# Shaping an antibody interface on TsaE

A phenylalanine in a loop of TsaE, a bacterial tRNA threonylcarbamoyladenosine biosynthesis protein, marked the site approached by an antibody Fv.

Target sequence: MKNGFFQVVSNRDAETFNWGKRLADFLKSGDVIALYGELGSGKTVFAQGVCAGLEVHDDVTSPTFTLIQEYRGRMPVFHFDFYRLTSEREVEDLDVFEYWTSEGISLVEWADRGESLLPEKRISVILDRFRENEKISIEKRLISIGGCVRKKLMACYRDCSGH

Starting design: VH: QVQLQESGPGLVKPSQTLSLTCTVSGGSISSSLYDWSWIRQPPGKGLEWIGVIGLEGITKYSPSLKSRVSISWDTSKNQFSLKLSSVTPADTAVYYCARADFLLPSGTIDYWGQGTMVTVSS VL: QSALTQPPSVSGTPGQSVTISCAGANNNISLINYVSWYQQLPGTAPKLMIYKNSNRPSGIPDRFSGSKSGNTASLTISGLQAEDEADYYCASRDSSNNWVFGTGTKLTVL

A model of the two together, with the target as the first chain:
Amino acid sequence: MKNGFFQVVSNRDAETFNWGKRLADFLKSGDVIALYGELGSGKTVFAQGVCAGLEVHDDVTSPTFTLIQEYRGRMPVFHFDFYRLTSEREVEDLDVFEYWTSEGISLVEWADRGESLLPEKRISVILDRFRENEKISIEKRLISIGGCVRKKLMACYRDCSGH
Amino acid sequence: QVQLQESGPGLVKPSQTLSLTCTVSGGSISSSLYDWSWIRQPPGKGLEWIGVIGLEGITKYSPSLKSRVSISWDTSKNQFSLKLSSVTPADTAVYYCARADFLLPSGTIDYWGQGTMVTVSS
Amino acid sequence: QSALTQPPSVSGTPGQSVTISCAGANNNISLINYVSWYQQLPGTAPKLMIYKNSNRPSGIPDRFSGSKSGNTASLTISGLQAEDEADYYCASRDSSNNWVFGTGTKLTVL
């Protein structure tokens, strides 16, 4: 759904976290959430929010060095970090594809580095630094949520965007 | 063919810092394909993973040693190094450097140096 | 202590098969990741024998085979030869993706 991206301004990390937490209420086993944005854009903060909404009690940090970190909440959570993927690295292993069909939720940081590995049907979350009067805000983020999202989620986001 | 060679003092006094260097030949340590690891083996005992360094100098350390260990590299010399602070006789071991892949779940430690014995004693 | 558990020793005669087990020791360490196996001949560095549970690197004889079922992995050496006398280690990742070696198994060829 190209034109169905919901956009909201997050004023601080706590708001970014809470948007991730709200997303968790609408997730089902097998959902893949692709996170996009530069270093420091809030991808991990958003992922922490989703994990909190899924009742993960582990310390959630970006795996960065390794391809995947696994948590347990209301359902399994597979936290990927594609940061170290490069054009030199052959990552067409079926092991990654098995996670998309497994019982659990996949969170994929640095998703653009492994775009060809991702399922076509996925939730896309884009985190950008917010521009205010042609200046980049230190704390504000523009959060765009779209892709294969459910209508009820989008309606909830429109109702909640004033909070 | 990738080859790894450990170098450094064979004897270190308690409370000092153990410092070892691994020289890599036949491949670049800055390649995004591989990571570079230190492993040790106390005399007559099993293998113990110490840590790894990879792309952009990112490191991961064994939890049991994390407070005392530092791994670094010098890509211009194709070398990576181990520093272990506040050593005791329990740190006496053969120390190996090795090539690894820690990115993939299926990754391994596939090429090993010959090992160098380090004794910690007064 | 948080190591993968292996029998301390196994033995066999030339031509026989032996199997070395490798098991997760507790709830915090399990074989949810791939297992690799290393041979260490006396006085030498370890050598990778098996990766991805059952795959052999180039140059490793097919009499070395690996398998994994649940929380247990096995290395089987068929057609045992005198030069197979060595220490054998399994290895895998723990739940925090730290590298973990097994306790090691001394194989004696009688």

Every structure and every effect of a substitution described here was predicted by computer, not measured. Antibody residues are labelled VH or VL and numbered sequentially along each chain; unlabelled residues belong to TsaE.

Initially, that phenylalanine, Phe65, lay against VH Asp35, Val52, Ile58, Lys60 and Phe102. VH Asp35 also formed a salt bridge with Arg84, while VL Asn97 hydrogen-bonded to Thr66 and the Ile68 backbone.

## Around Phe65 and Arg84

Changing VH valine 52 to tryptophan was predicted to leave the starting design by far the better binder. The valine, in CDR-H2, had rested against Phe65, and the candidate could not be placed reliably. The bulky indole probably did not fit there.

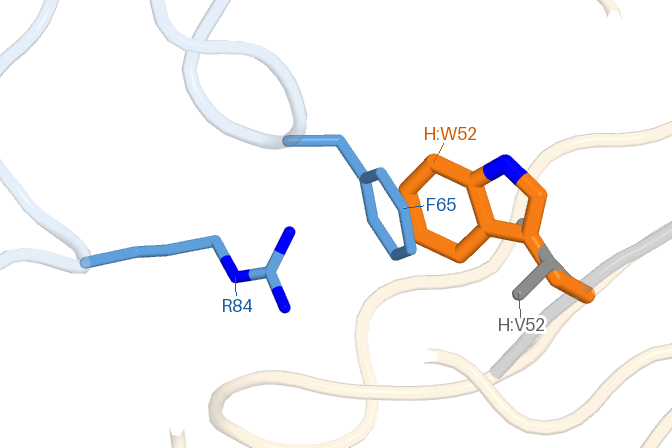
VH valine 52 (gray) to tryptophan (orange), overlaid on the earlier pose, with target Phe65 and Arg84 in blue. Each close-up shows one of several predicted models, with close polar atoms joined by dashes; the discussion ignores those that don't recur across predictions.

Versus the starting design, a candidate changing VH serine 32 to arginine and VL asparagine 97 to glutamate was predicted to be the stronger binder. The pose shifted, and VH position 32 traded hydrogen bonds with Thr86 and Glu88 for bonds with Arg84. VL Glu97, in CDR-L3, bonded to the backbone of Thr64, Phe65 and Thr66, plausibly because a carboxylate suits a loop's amide groups. Both substitutions were kept, their separate contributions unknown.

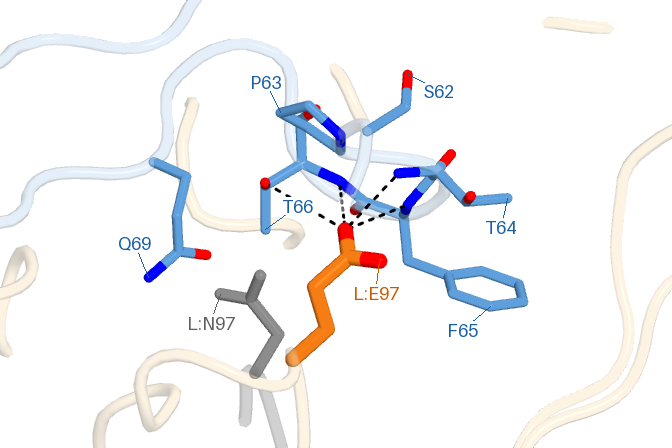
VL asparagine 97 to glutamate beside target Pro63 through Thr66, with the old binder overlaid on the new pose.

Benchmarked against the best design so far, changing VH aspartate 35 to methionine and VL lysine 52 to leucine ranked far lower for predicted binding. No dependable pose emerged. Neither nonpolar replacement could reproduce the aspartate's salt bridge with Arg84 or the lysine's hydrogen bond to the Leu94 backbone.

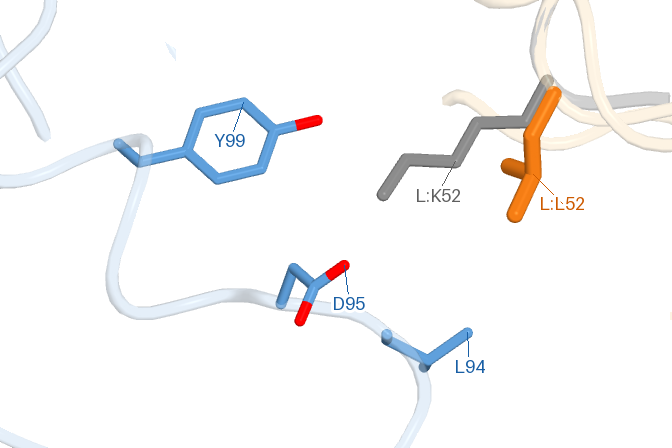
VL lysine 52 to leucine, overlaid on the earlier pose near target Leu94, Asp95 and Tyr99.

For the candidate changing VH leucine 33 to valine and VL aspartate 94 to glutamine, predicted binding stayed about the same. Either residue at VH position 33 only grazed Arg84 and Glu90, while VL position 94 lost a backbone hydrogen bond to Gln69. Both positions seemed tolerant, but neither substitution was kept.

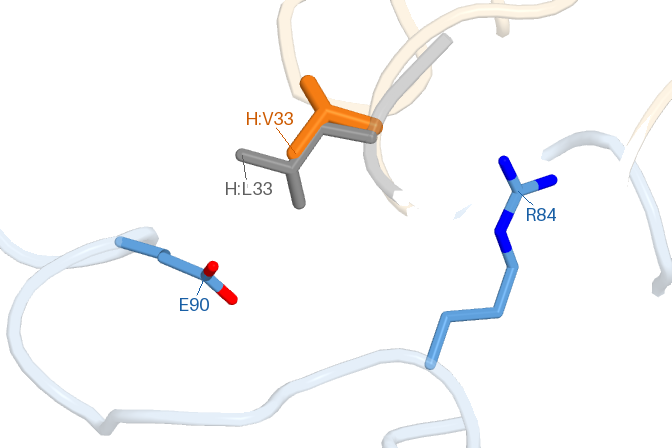
VH leucine 33 to valine beside target Arg84 and Glu90.

Changing VH aspartate 35 to asparagine reduced predicted binding. The amide still met Phe65 and hydrogen-bonded to Arg84, but the salt bridge was gone, as were CDR-H2 contacts with Tyr83. Because the two side chains are nearly alike in shape, this lone substitution suggested that the charge mattered.

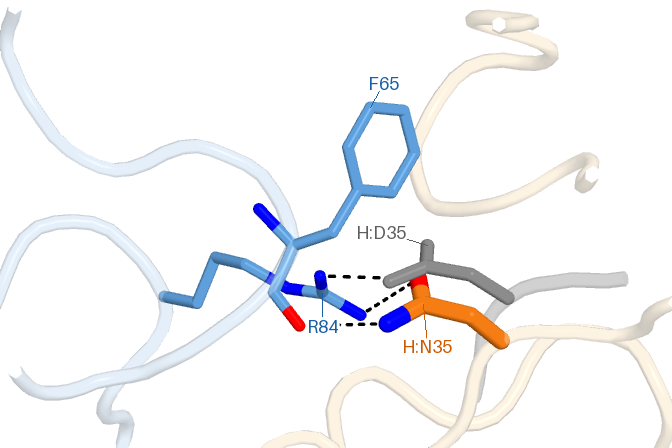
VH aspartate 35 to asparagine beside target Phe65 and Arg84.

With VH leucine 55 changed to alanine and VL glutamate 97 to glutamine, predicted binding roughly matched the best design so far, which was retained. The alanine kept contact with Arg84 but not Tyr83, and the glutamine left the Phe65 loop for Gln69. New CDR-H3 backbone bonds to Thr66 and Leu67 may have compensated.

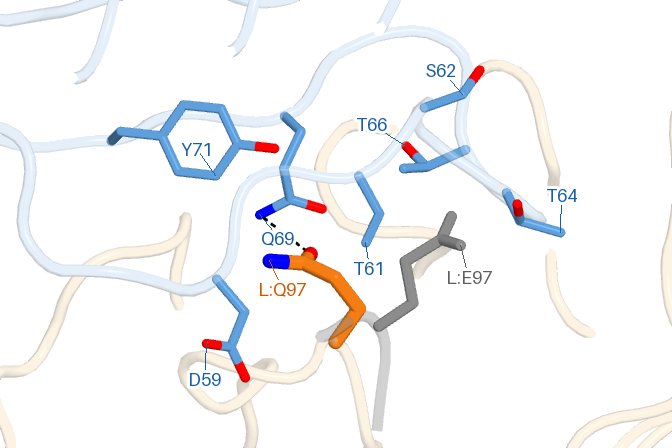
VL glutamate 97 to glutamine near target Thr64, Thr66 and Gln69.

Changing VH arginine 32 to histidine and VH leucine 103 to valine was expected to leave the best design so far much the better binder. The arginine had bonded to Arg84, and the leucine had lain against the helical residues Glu90 and Leu94. Shorter side chains might have fallen short of either site, but the candidate's pose was too uncertain to tell.

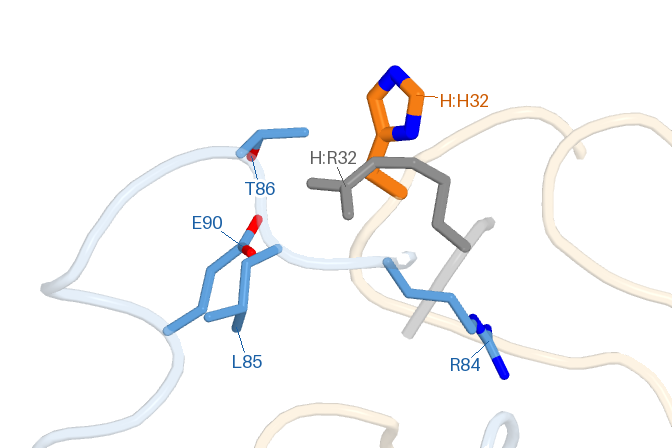
VH arginine 32 to histidine near target Arg84, Thr86 and Glu90.

## The Glu70 strand and the neighbouring loops

Versus the best design so far, the candidate changing VL serine 30 to glycine and VL asparagine 53 to valine was predicted to bind more strongly. Neither original residue had touched TsaE consistently, and of the replacements only the glycine brushed Glu70. VL Tyr34 gained packing against Glu70, while VL Asn33 lost a bond to its backbone. These contacts did not clearly explain the gain. Both substitutions were carried forward.

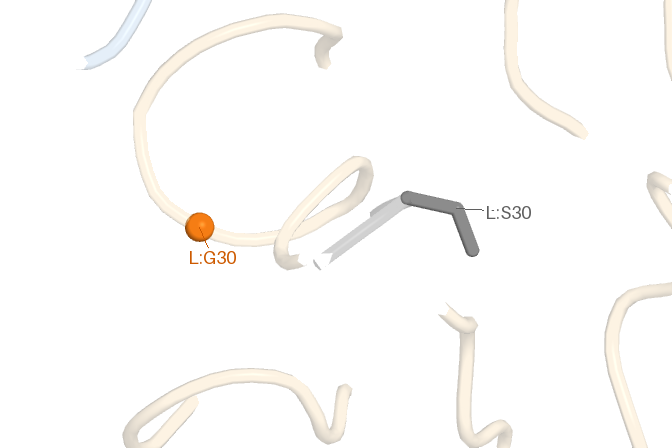
VL serine 30 to glycine, with the old binder overlaid on the new pose and no target residue near enough to draw.

Benchmarked against this new best design, reverting VH arginine 32 to serine and VL glutamate 97 to asparagine ranked far lower for predicted binding. No reliable pose remained. The arginine had by now added a salt bridge with Glu90, and the glutamate had held the Phe65 loop. The reversal supported the pair's value without separating its members.

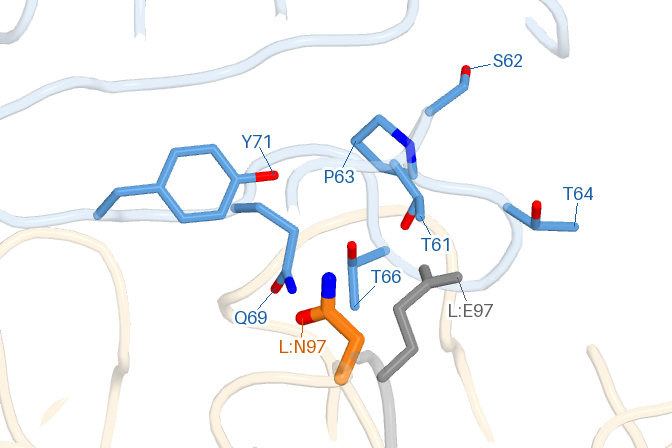
VL glutamate 97 to asparagine, overlaid on the earlier pose near target Pro63, Thr64 and Thr66.

For the candidate changing VH isoleucine 58 to phenylalanine and VL leucine 31 to tyrosine, predicted binding deteriorated. The original residues had made little or no contact, whereas the phenylalanine met Thr64, and the tyrosine lay against Arg72 and bonded through its backbone to Glu70. The added contacts left the decline unexplained.

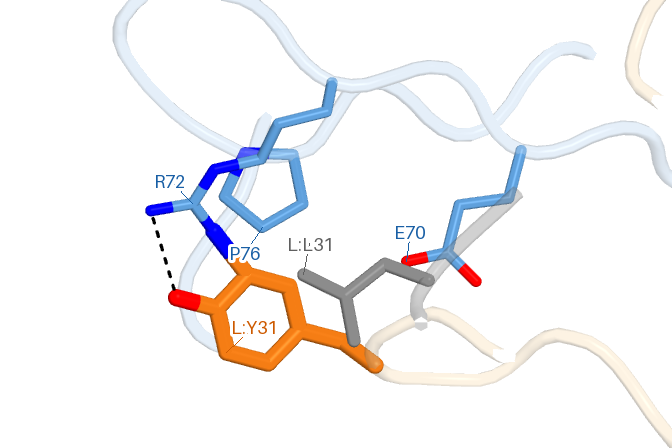
VL leucine 31 to tyrosine near target Glu70, Arg72 and Pro76.

The candidate changing VH phenylalanine 102 to histidine and VL isoleucine 32 to histidine showed greatly reduced predicted binding. VH Phe102, in CDR-H3, had touched Phe65, Thr66, Leu67 and Arg84; its replacement lost Thr66 and added hydrogen bonds to Phe65 and Arg84. VL His32 newly reached Glu70, Phe78 and Tyr99. Burying polar rings may have cost more than their bonds repaid.

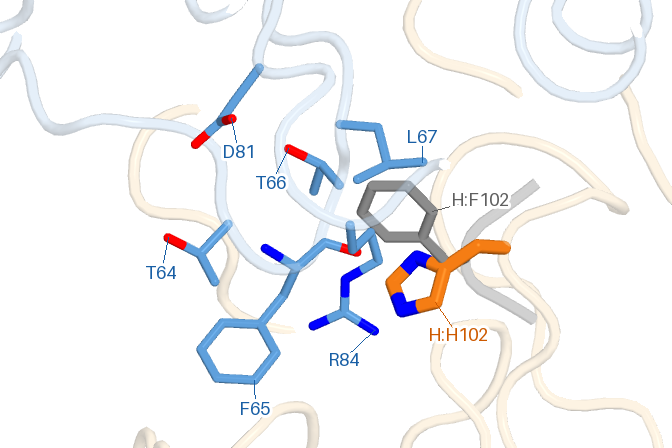
VH phenylalanine 102 to histidine among target Phe65, Thr66, Leu67 and Arg84.

With VH aspartate 35 changed to leucine and VL isoleucine 32 to tyrosine, predicted binding fell sharply relative to the best design so far. The candidate had no trustworthy placement. The isoleucine had made no lasting contact, so losing the aspartate's charge opposite Arg84 was a likely cause, although the larger tyrosine could have contributed.

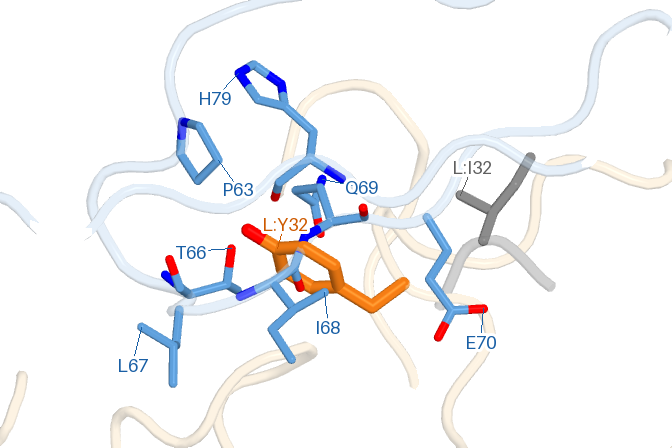
VL isoleucine 32 to tyrosine, overlaid on the earlier pose near target Ile68, Gln69 and Glu70.

## The CDR-H2 and CDR-H3 surfaces

Changing VH serine 106 to leucine and VL lysine 52 to isoleucine was predicted to leave the best design so far the better binder. The leucine reached Ile68, whereas the serine had skimmed Phe65 and Thr66. The isoleucine lost the lysine's faint contacts with Asp95 and Tyr99, perhaps sacrificing attraction to an acidic patch.

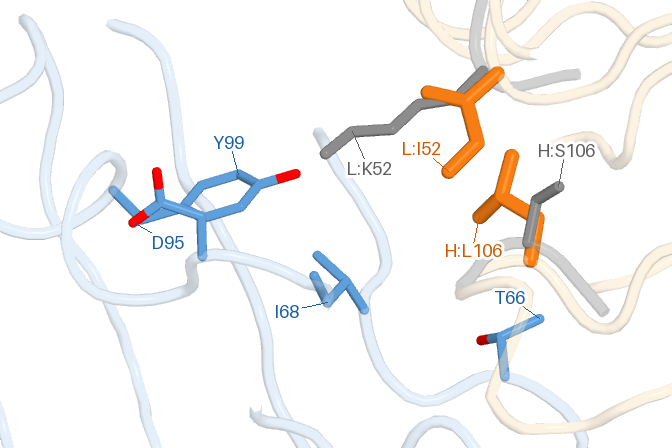
VH serine 106 to leucine and VL lysine 52 to isoleucine, with target Thr66, Ile68, Asp95 and Tyr99.

Versus the best design so far, the candidate changing VH valine 52 to leucine and VH threonine 59 to alanine was predicted to be a much weaker binder. The leucine still met Phe65, while the alanine lost the threonine's marginal contact with it. As with tryptophan, extra bulk at VH position 52 was a plausible cause, though it was not isolated here.

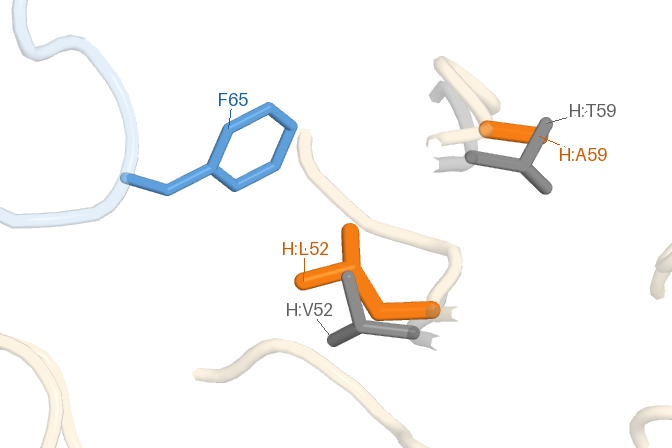
VH valine 52 to leucine and VH threonine 59 to alanine beside target Phe65.

Benchmarked against the best design so far, changing VH phenylalanine 102 to valine ranked higher for predicted binding, and the substitution was kept. Of the ring's partners, valine retained only Leu67, but VH Tyr34 gained a backbone bond to Arg84, and VH Ser106 and VL Glu97 settled against Thr66. A smaller side chain that, unlike histidine, stayed nonpolar may have fitted better. VH Pro105 lost its contacts with Leu67 and Ile68, as it had in two much poorer candidates, so that loss alone could not explain their decline.

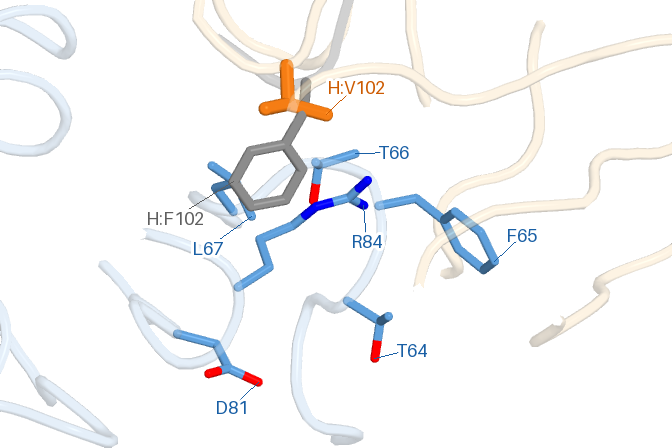
VH phenylalanine 102 to valine among target Phe65, Thr66, Leu67 and Arg84.

For the candidate changing VH glutamate 56 to aspartate and VH lysine 60 to serine, predicted binding deteriorated greatly. The aspartate, one methylene shorter, lost the hydrogen bond to Tyr83, while the serine still touched Phe65. Reduced reach at either position might have been responsible.

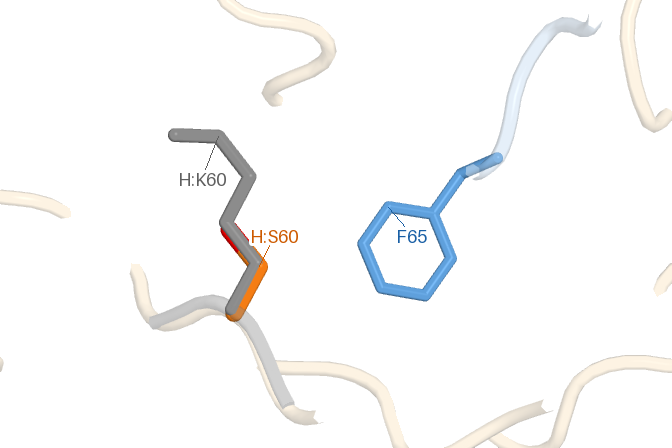
VH lysine 60 to serine beside target Phe65.

## The whole interface

The best design overall carried VH Arg32 and Val102 together with VL Gly30, Val53 and Glu97. Its interface was modelled with confidence, and it ranked far above the start for predicted binding.

Final design: VH: QVQLQESGPGLVKPSQTLSLTCTVSGGSISSRLYDWSWIRQPPGKGLEWIGVIGLEGITKYSPSLKSRVSISWDTSKNQFSLKLSSVTPADTAVYYCARADVLLPSGTIDYWGQGTMVTVSS VL: QSALTQPPSVSGTPGQSVTISCAGANNNIGLINYVSWYQQLPGTAPKLMIYKVSNRPSGIPDRFSGSKSGNTASLTISGLQAEDEADYYCASRDSSENWVFGTGTKLTVL

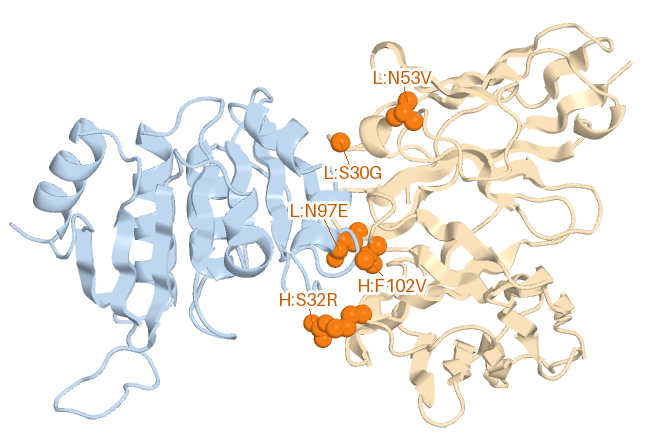
The final complex, with TsaE pale blue, the antibody pale orange and side chains that differ from the start as orange spheres.

The predictions favored a binder that surrounded Phe65 and offered Arg84 a negative charge. The clearest preferences were for aspartate at VH position 35 and compact, nonpolar valines at VH position 52, against Phe65, and VH position 102, against Leu67.

Paired substitutions supported VH Arg32 along the Arg84 backbone with VL Glu97 on the Phe65 loop, although glutamine was tolerated at the latter position in one candidate. They also favored VL Gly30 with VL Val53 and, less certainly, keeping VH Glu56 within reach of Tyr83, VH Lys60 beside Phe65, VH Leu103 against Leu94, and a positive VL Lys52, which finally paired with Glu98.

The predictions disfavored neutralizing VH Asp35, enlarging VH Val52, and the tested combinations that put aromatic rings at VL positions 31 or 32. Suitable size and charge were better guides than added contacts.